Designing a minibinder against MraZ

The target is the transcriptional regulator MraZ from Candidatus Blackburnbacteria.

Target sequence: MLLGQYIQKIDQKGRTILPAKIKKEIGQKVILSRWYENSLAIFEGVAWNKIIQEATLGLSVSEAARDTQRFLLGGAYEVELDDKGRFLIPYILREFGKFSVEIIFLGLGNRVEIWDRKLWEEREEKITKEAEKLLERAQGVYNEH

Starting binder: DALYFEIRRRIREILQNPESATREDLDTLLRMVVEFRNRVRSSGNASGEERRQLREALREFARVFAQFRDEFEEIVDNN

All structures and binding effects here are computed predictions, not measurements.

Q: Should I expect Arg63Leu/Phe65Arg to leave predicted binding intact, or change it?

A: Change it, for the better, and this variant becomes the running best. In the binder's third helix, Arg63 only grazes the target, whereas Leu63 rests against target Trp120. Arg65 keeps Phe65's contacts with target Glu130 and Leu134, gives up Ala131 and adds a salt bridge to Glu130. Both new side chains suit their neighbours, so either could be responsible.

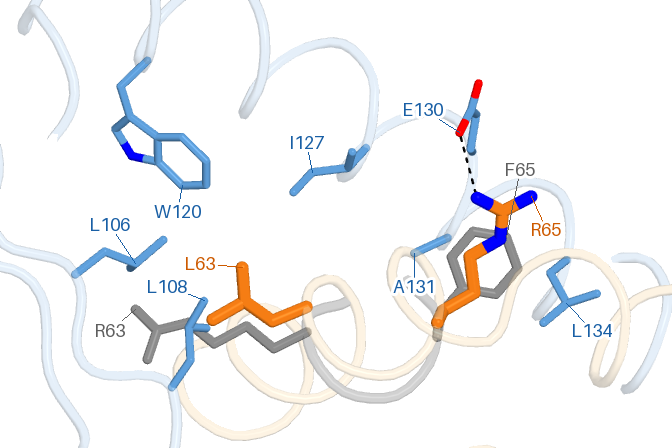
Arg63Leu and Phe65Arg near target Trp120, Glu130 and Leu134, with old side chains gray, new ones orange and target residues blue. Here and below, any dashes link polar atoms that lie close in one sampled model; some don't hold up in repeat predictions, and the text doesn't count them.

Q: Does the Gln16Arg/Asn17Gln/Asn79Phe variant gain or lose predicted affinity?

A: Neither; it is about unchanged, and the running best stands. Arg16 firms up a faint contact with target Met1, while Gln17 loses one with target Lys50. At the binder's tail, Phe79 adds target Tyr142 to the existing Val141 contact. Extra contact need not bring a net benefit.

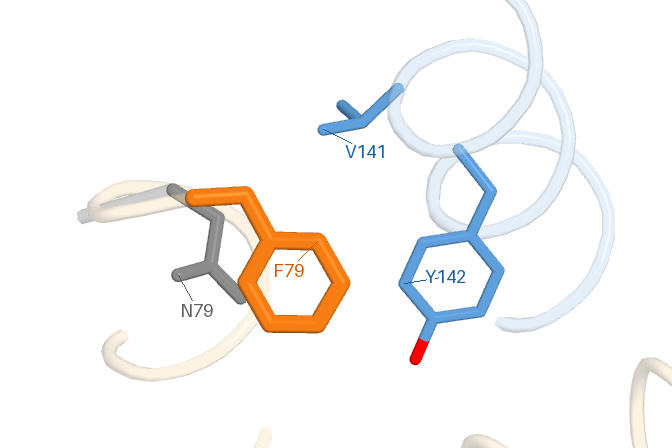
Asn79Phe beside target Val141 and Tyr142.

Q: Does Leu58Ile/Ala62Leu/Arg65Ala/Val76Gly render the binder less effective in the model?

A: Yes, far less, and it is discarded. No reliable bound arrangement emerges, so only the old contacts offer clues. Gly76 removes a side chain that lay against target Leu134, Arg137 and Ala138, and may weaken its helix. Ala65 cannot bridge to target Glu130, and Leu62 may crowd target Ile127. Leu58 only brushed target Leu135.

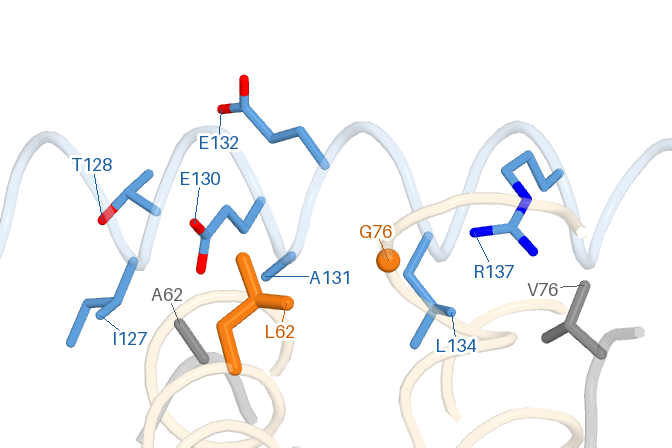
Val76Gly and Ala62Leu laid onto the earlier design's pose, near target Ile127, Leu134 and Arg137.

Q: Should Arg12Glu/Leu58Ile/Glu73Asp/Asn79His go into the affinity-maturation round?

A: Yes; it is predicted to boost binding, and all four swaps join the running best. Position 12 shifts from target Met1 to Leu3, Ile58 settles against target Glu132 and Leu135, and Asp73 preserves the salt bridge to target Arg137. His79 adds contact with target Tyr142 and a hydrogen bond to His145. Closer packing may explain the gain, though no swap is isolated.

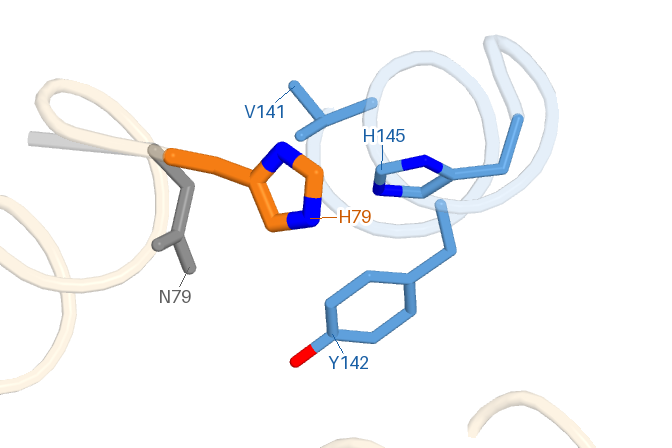
Asn79His with target Val141, Tyr142 and His145.

Q: Should I expect Phe61Trp to preserve modelled binding, or change it?

A: Change it, for the worse, so Phe61 stays. Both rings touch target Ala131, Leu134 and Leu135. With tryptophan, however, binder Arg37 loses target Glu132 and Leu135, and binder Ile58 loses Glu132. Despite new contacts elsewhere, the larger ring seems to displace its neighbours.

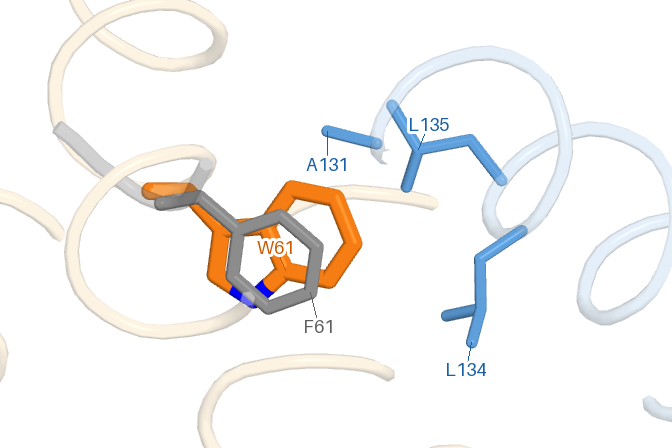
Phe61Trp against target Ala131, Leu134 and Leu135.

Q: Tell me, does the Leu15Ser variant gain or lose computed affinity?

A: It loses affinity in the prediction and is dropped. Leu15, in the first helix, leans on target Leu108; small, polar serine merely skims target Leu3 and Gly109. Binder Leu63 also loses Leu108, suggesting that these leucines form a mutually supporting hydrophobic cluster.

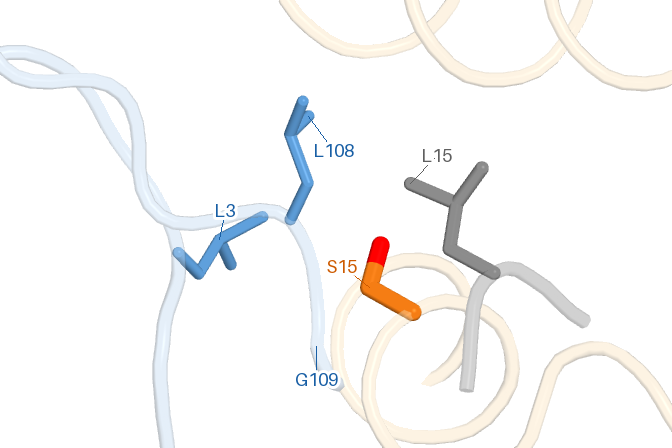
Leu15Ser near target Leu3, Leu108 and Gly109.

Q: Does Leu63Arg/Ile75Leu make the binder less effective, as predicted?

A: Yes, less effective, so neither swap is kept. Leu63 nestles against target Leu108 and Trp120, while charged Arg63 makes only glancing contacts. Position 75 has no lasting target contact with either side chain, so the lost hydrophobic packing at 63 is the likelier cause.

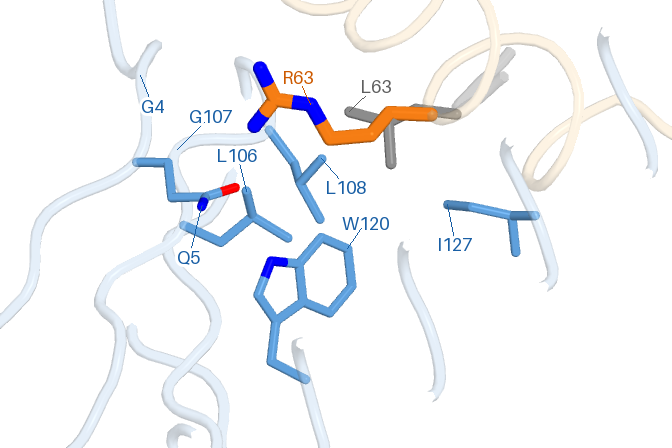
Leu63Arg among target Leu106, Leu108, Trp120 and Ile127.

Q: Should Pro18Glu go into the maturation round?

A: Optional; predicted binding seems unaffected, and the running best keeps proline. This loop position trades a faint contact with target Asn110 for one with Arg111, without forming a salt bridge. Binder His79 loses its hydrogen bond to target His145 at no evident cost.

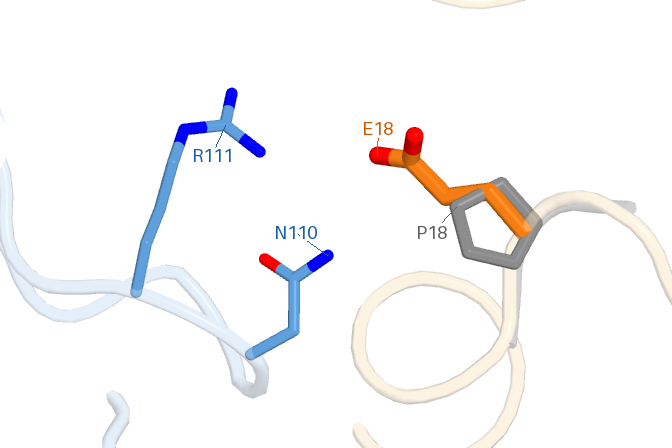
Pro18Glu near target Asn110 and Arg111.

Q: Should I expect Glu19Tyr/Asp27Ile/Leu30Gln/Arg37Lys to leave predicted binding intact?

A: No; it becomes far worse, and the variant is dropped. Tyr19 removes a like-charge pairing with target Glu54, but the second helix suffers. Ile27 loses the hydrogen bond to target Tyr142, and Gln30 replaces hydrophobic packing on that ring with a hydrogen bond. Arg37 engaged target Glu132, Leu135, Glu136 and Gln139; Lys37 keeps only Glu136. These losses probably add up.

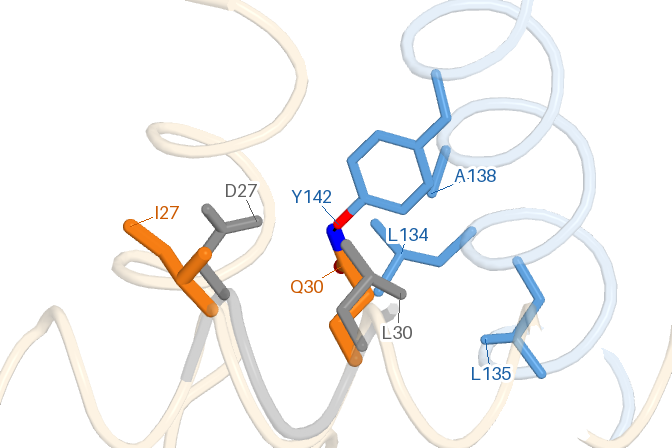
Leu30Gln and Asp27Ile near target Ala138 and Tyr142.

Q: Does the Val34Pro/Ala66Arg/Arg69Lys/Phe72Val variant gain or lose modelled affinity?

A: It loses affinity in the model, and the running best stands. Arg66 bridges to target Glu37 and Glu113 but approaches the target's positive Arg111 and Arg123. Lys69 loses the bridge to target Glu130, and Val72 offers target Leu134 a smaller side chain. Pro34 trades target Tyr142 for Leu135 and may distort the second helix. Any of these could contribute.

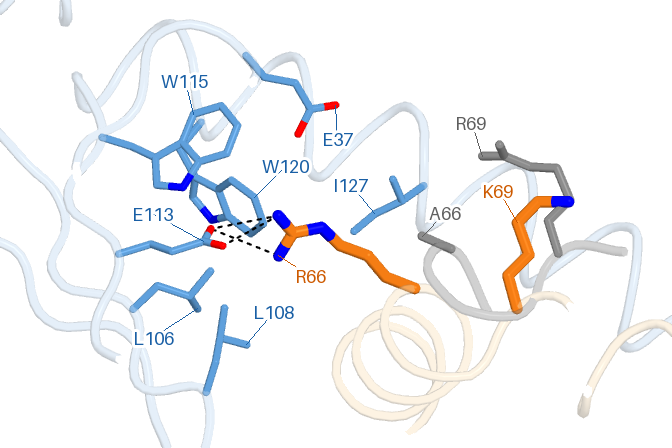
Ala66Arg and Arg69Lys, with target Glu37, Glu113 and Ile127.

Q: Does Ala66Ile/Asp73Gln render the binder less effective in the prediction?

A: Yes, less effective, and both swaps are left behind. Ile66 contacts target Ile127 more fully than alanine does, but neutral Gln73 cannot keep aspartate's salt bridge to target Arg137. That lost pairing is a plausible cause, although bulk at 66 may also be unwelcome.

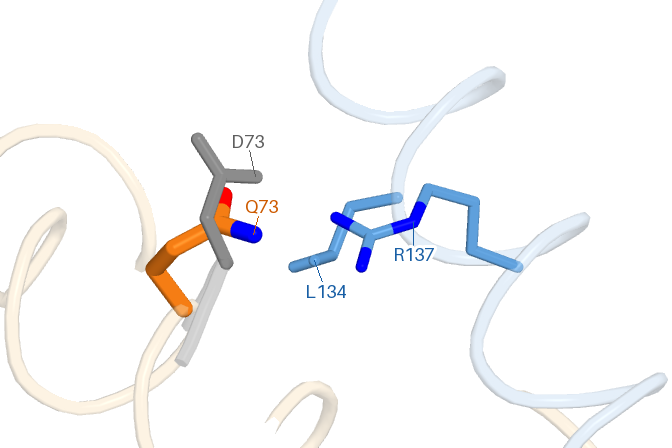
Asp73Gln beside target Leu134 and Arg137.

Q: Should Gln16Ser go into the maturation round?

A: Yes; it seems to boost predicted binding and joins the running best. Gln16 brushes target Met1, Gly109 and Asn110. Ser16 sits against Gly109 and hydrogen-bonds to its backbone. Glycine leaves the backbone accessible, which probably suits a short side chain bearing a hydroxyl.

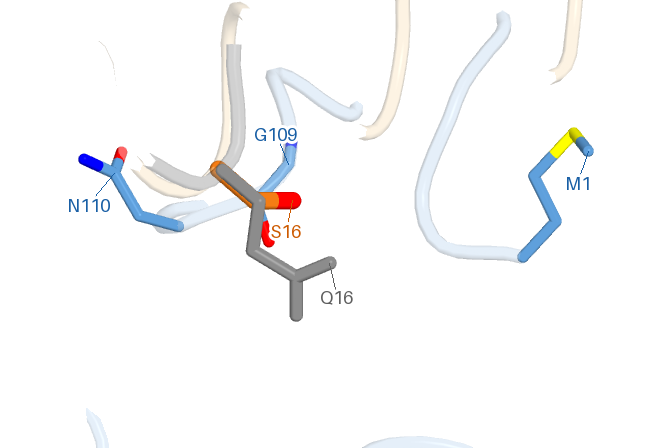
Gln16Ser with target Met1, Gly109 and Asn110.

Q: Should I expect Arg9Ala/Ile11Val/Arg51Lys/Phe72Leu to preserve computed binding, or change it?

A: Change it, for the worse, so none is kept. Leu72 scarcely reaches target Leu134, which Phe72 covered. Ala9 loses a faint contact with target Met1, Val11 retains target Leu3, and position 51 stays off the interface. Binder Leu15 and Ser16 also lose packing against target Leu108 and Gly109. Smaller side chains may loosen both patches.

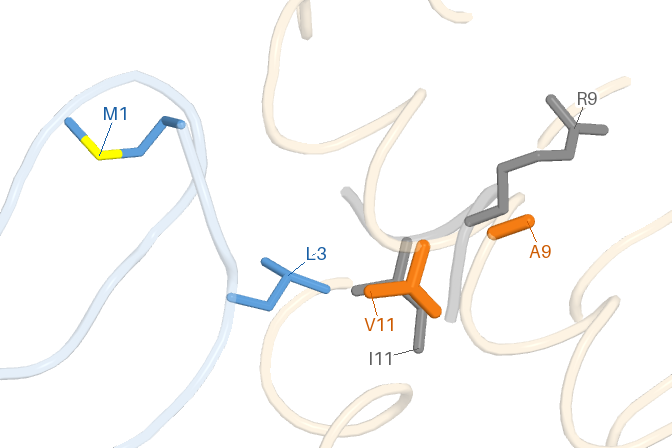
Ile11Val and Arg9Ala near target Met1 and Leu3.

Q: Tell me, does the Pro18Arg/Leu30Met/Arg59Leu variant gain or lose predicted affinity?

A: It loses heavily in the prediction and is discarded, with no dependable complex to inspect. Leucine cannot replace Arg59's salt bridge to target Glu124 or its hydrogen bond to target Gln5, making that swap a suspect. Met30 may also disturb the fit against target Ala138 and Tyr142, while Pro18 had little contact to lose.

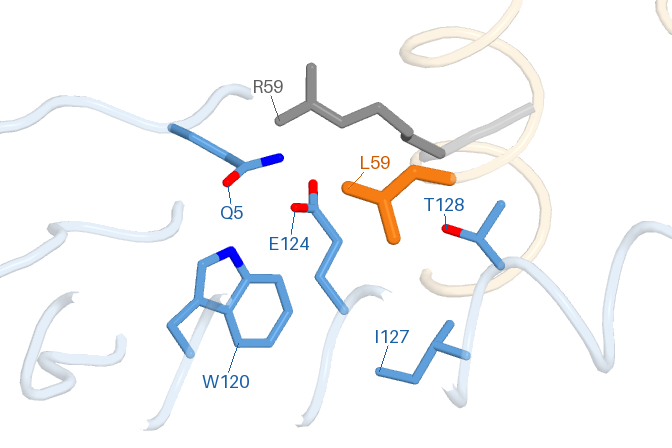
Arg59Leu near target Gln5 and Glu124.

Q: Does Ile11Val/Glu12Arg/Arg37Lys/Arg59His make the binder less effective in the model?

A: Yes, much less, and the running best is unchanged. Lys37 again holds only target Glu136, losing Glu132 and Leu135. His59 hydrogen-bonds to target Gln5 and Glu124 but lacks the salt bridge. Val11 loosens on target Leu3, and Arg12 loses target Met1. Arginine's long reach and broad charged tip probably matter at 37 and 59, though neither is tested alone.

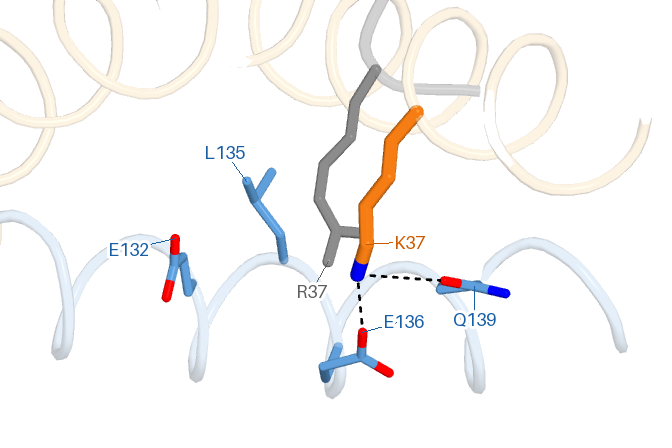
Arg37Lys with target Glu132, Leu135, Glu136 and Gln139.

Q: Should Leu15Ile go into the maturation round?

A: No; it is predicted to undermine binding, so leucine stays. Ile15 still touches target Leu108, but binder Leu63 loses that residue and binder Ser16 loses its packing on target Gly109. Together with the serine result, this suggests that position 15 needs leucine's shape as well as its hydrophobicity.

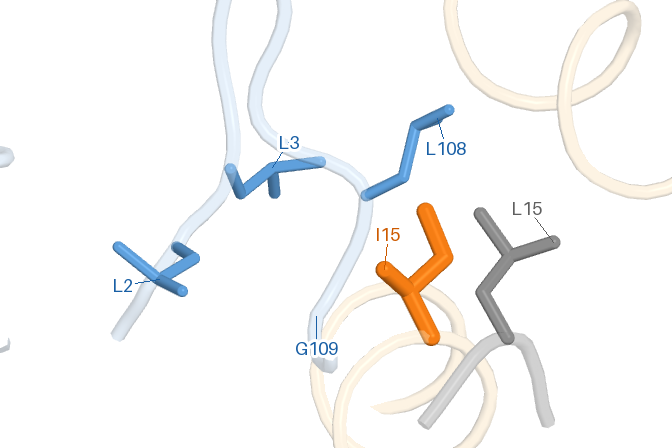
Leu15Ile near target Leu3, Leu108 and Gly109.

Q: Should I expect Arg9Tyr/Glu12Trp/His79Ser to leave predicted binding intact, or change it?

A: Change it, for the better, and it becomes the running best. Tyr9 lies against target Met1, which Arg9 only skimmed, and Trp12 covers target Met1 and Leu2 instead of Met1 and Leu3. Binder Ile11 loses Leu3, and Ser79 all but lets go of target Val141. The two rings on the target's hydrophobic N-terminus probably outweigh those losses.

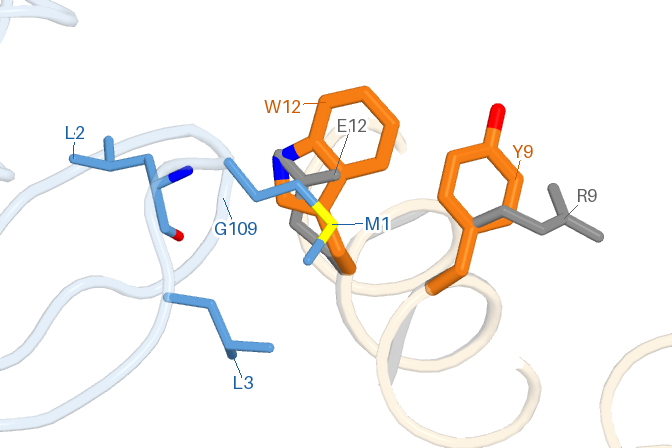
Glu12Trp and Arg9Tyr by target Met1, Leu2 and Leu3.

This variant is the best overall, with a confidently modelled interface and far better predicted binding than the start. Its net swaps are Arg9Tyr/Arg12Trp/Gln16Ser/Leu58Ile/Arg63Leu/Phe65Arg/Glu73Asp/Asn79Ser.

Final binder: DALYFEIRYRIWEILSNPESATREDLDTLLRMVVEFRNRVRSSGNASGEERRQLREAIREFALVRAQFRDEFDEIVDNS

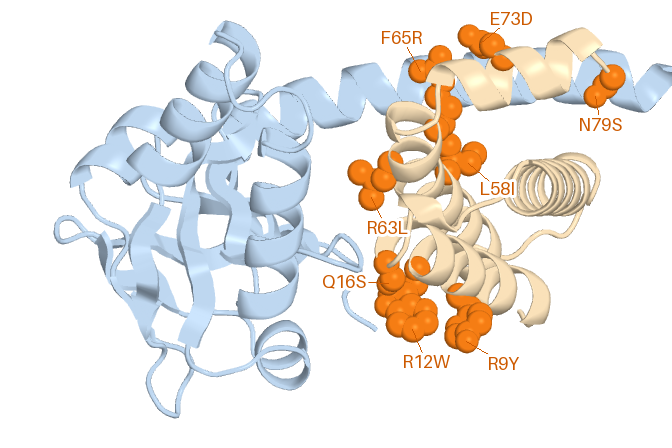
The whole final complex, with the target pale blue, the binder pale orange and side chains that differ from the start as orange spheres.

The predictions favor well-fitted hydrophobic side chains on the binder: aromatics at 9 and 12 for the target's N-terminus, leucines at 15 and 63 around target Leu108 and Trp120, and Leu30, Val34, Ile58, Phe61, Phe72 and Val76 along the target helix bearing Leu134, Leu135, Ala138 and Tyr142. Serine suits position 16, beside target Gly109.

They also favor matched charges: binder Arg37 for target Glu132 and Glu136, Arg59 for Glu124, Arg65 and Arg69 for Glu130, and acidic residues at 73 and 77 for Arg137. Binder positions 18 and 79 appear more forgiving.

The clearest predicted liabilities, each tested alone, are tryptophan at 61 and serine or isoleucine at 15. Combined swaps also argue, less directly, against replacing the bridging arginines even with lysine, neutralizing 73, placing charge at 63, shrinking 72, and putting proline or glycine into the contacting helices.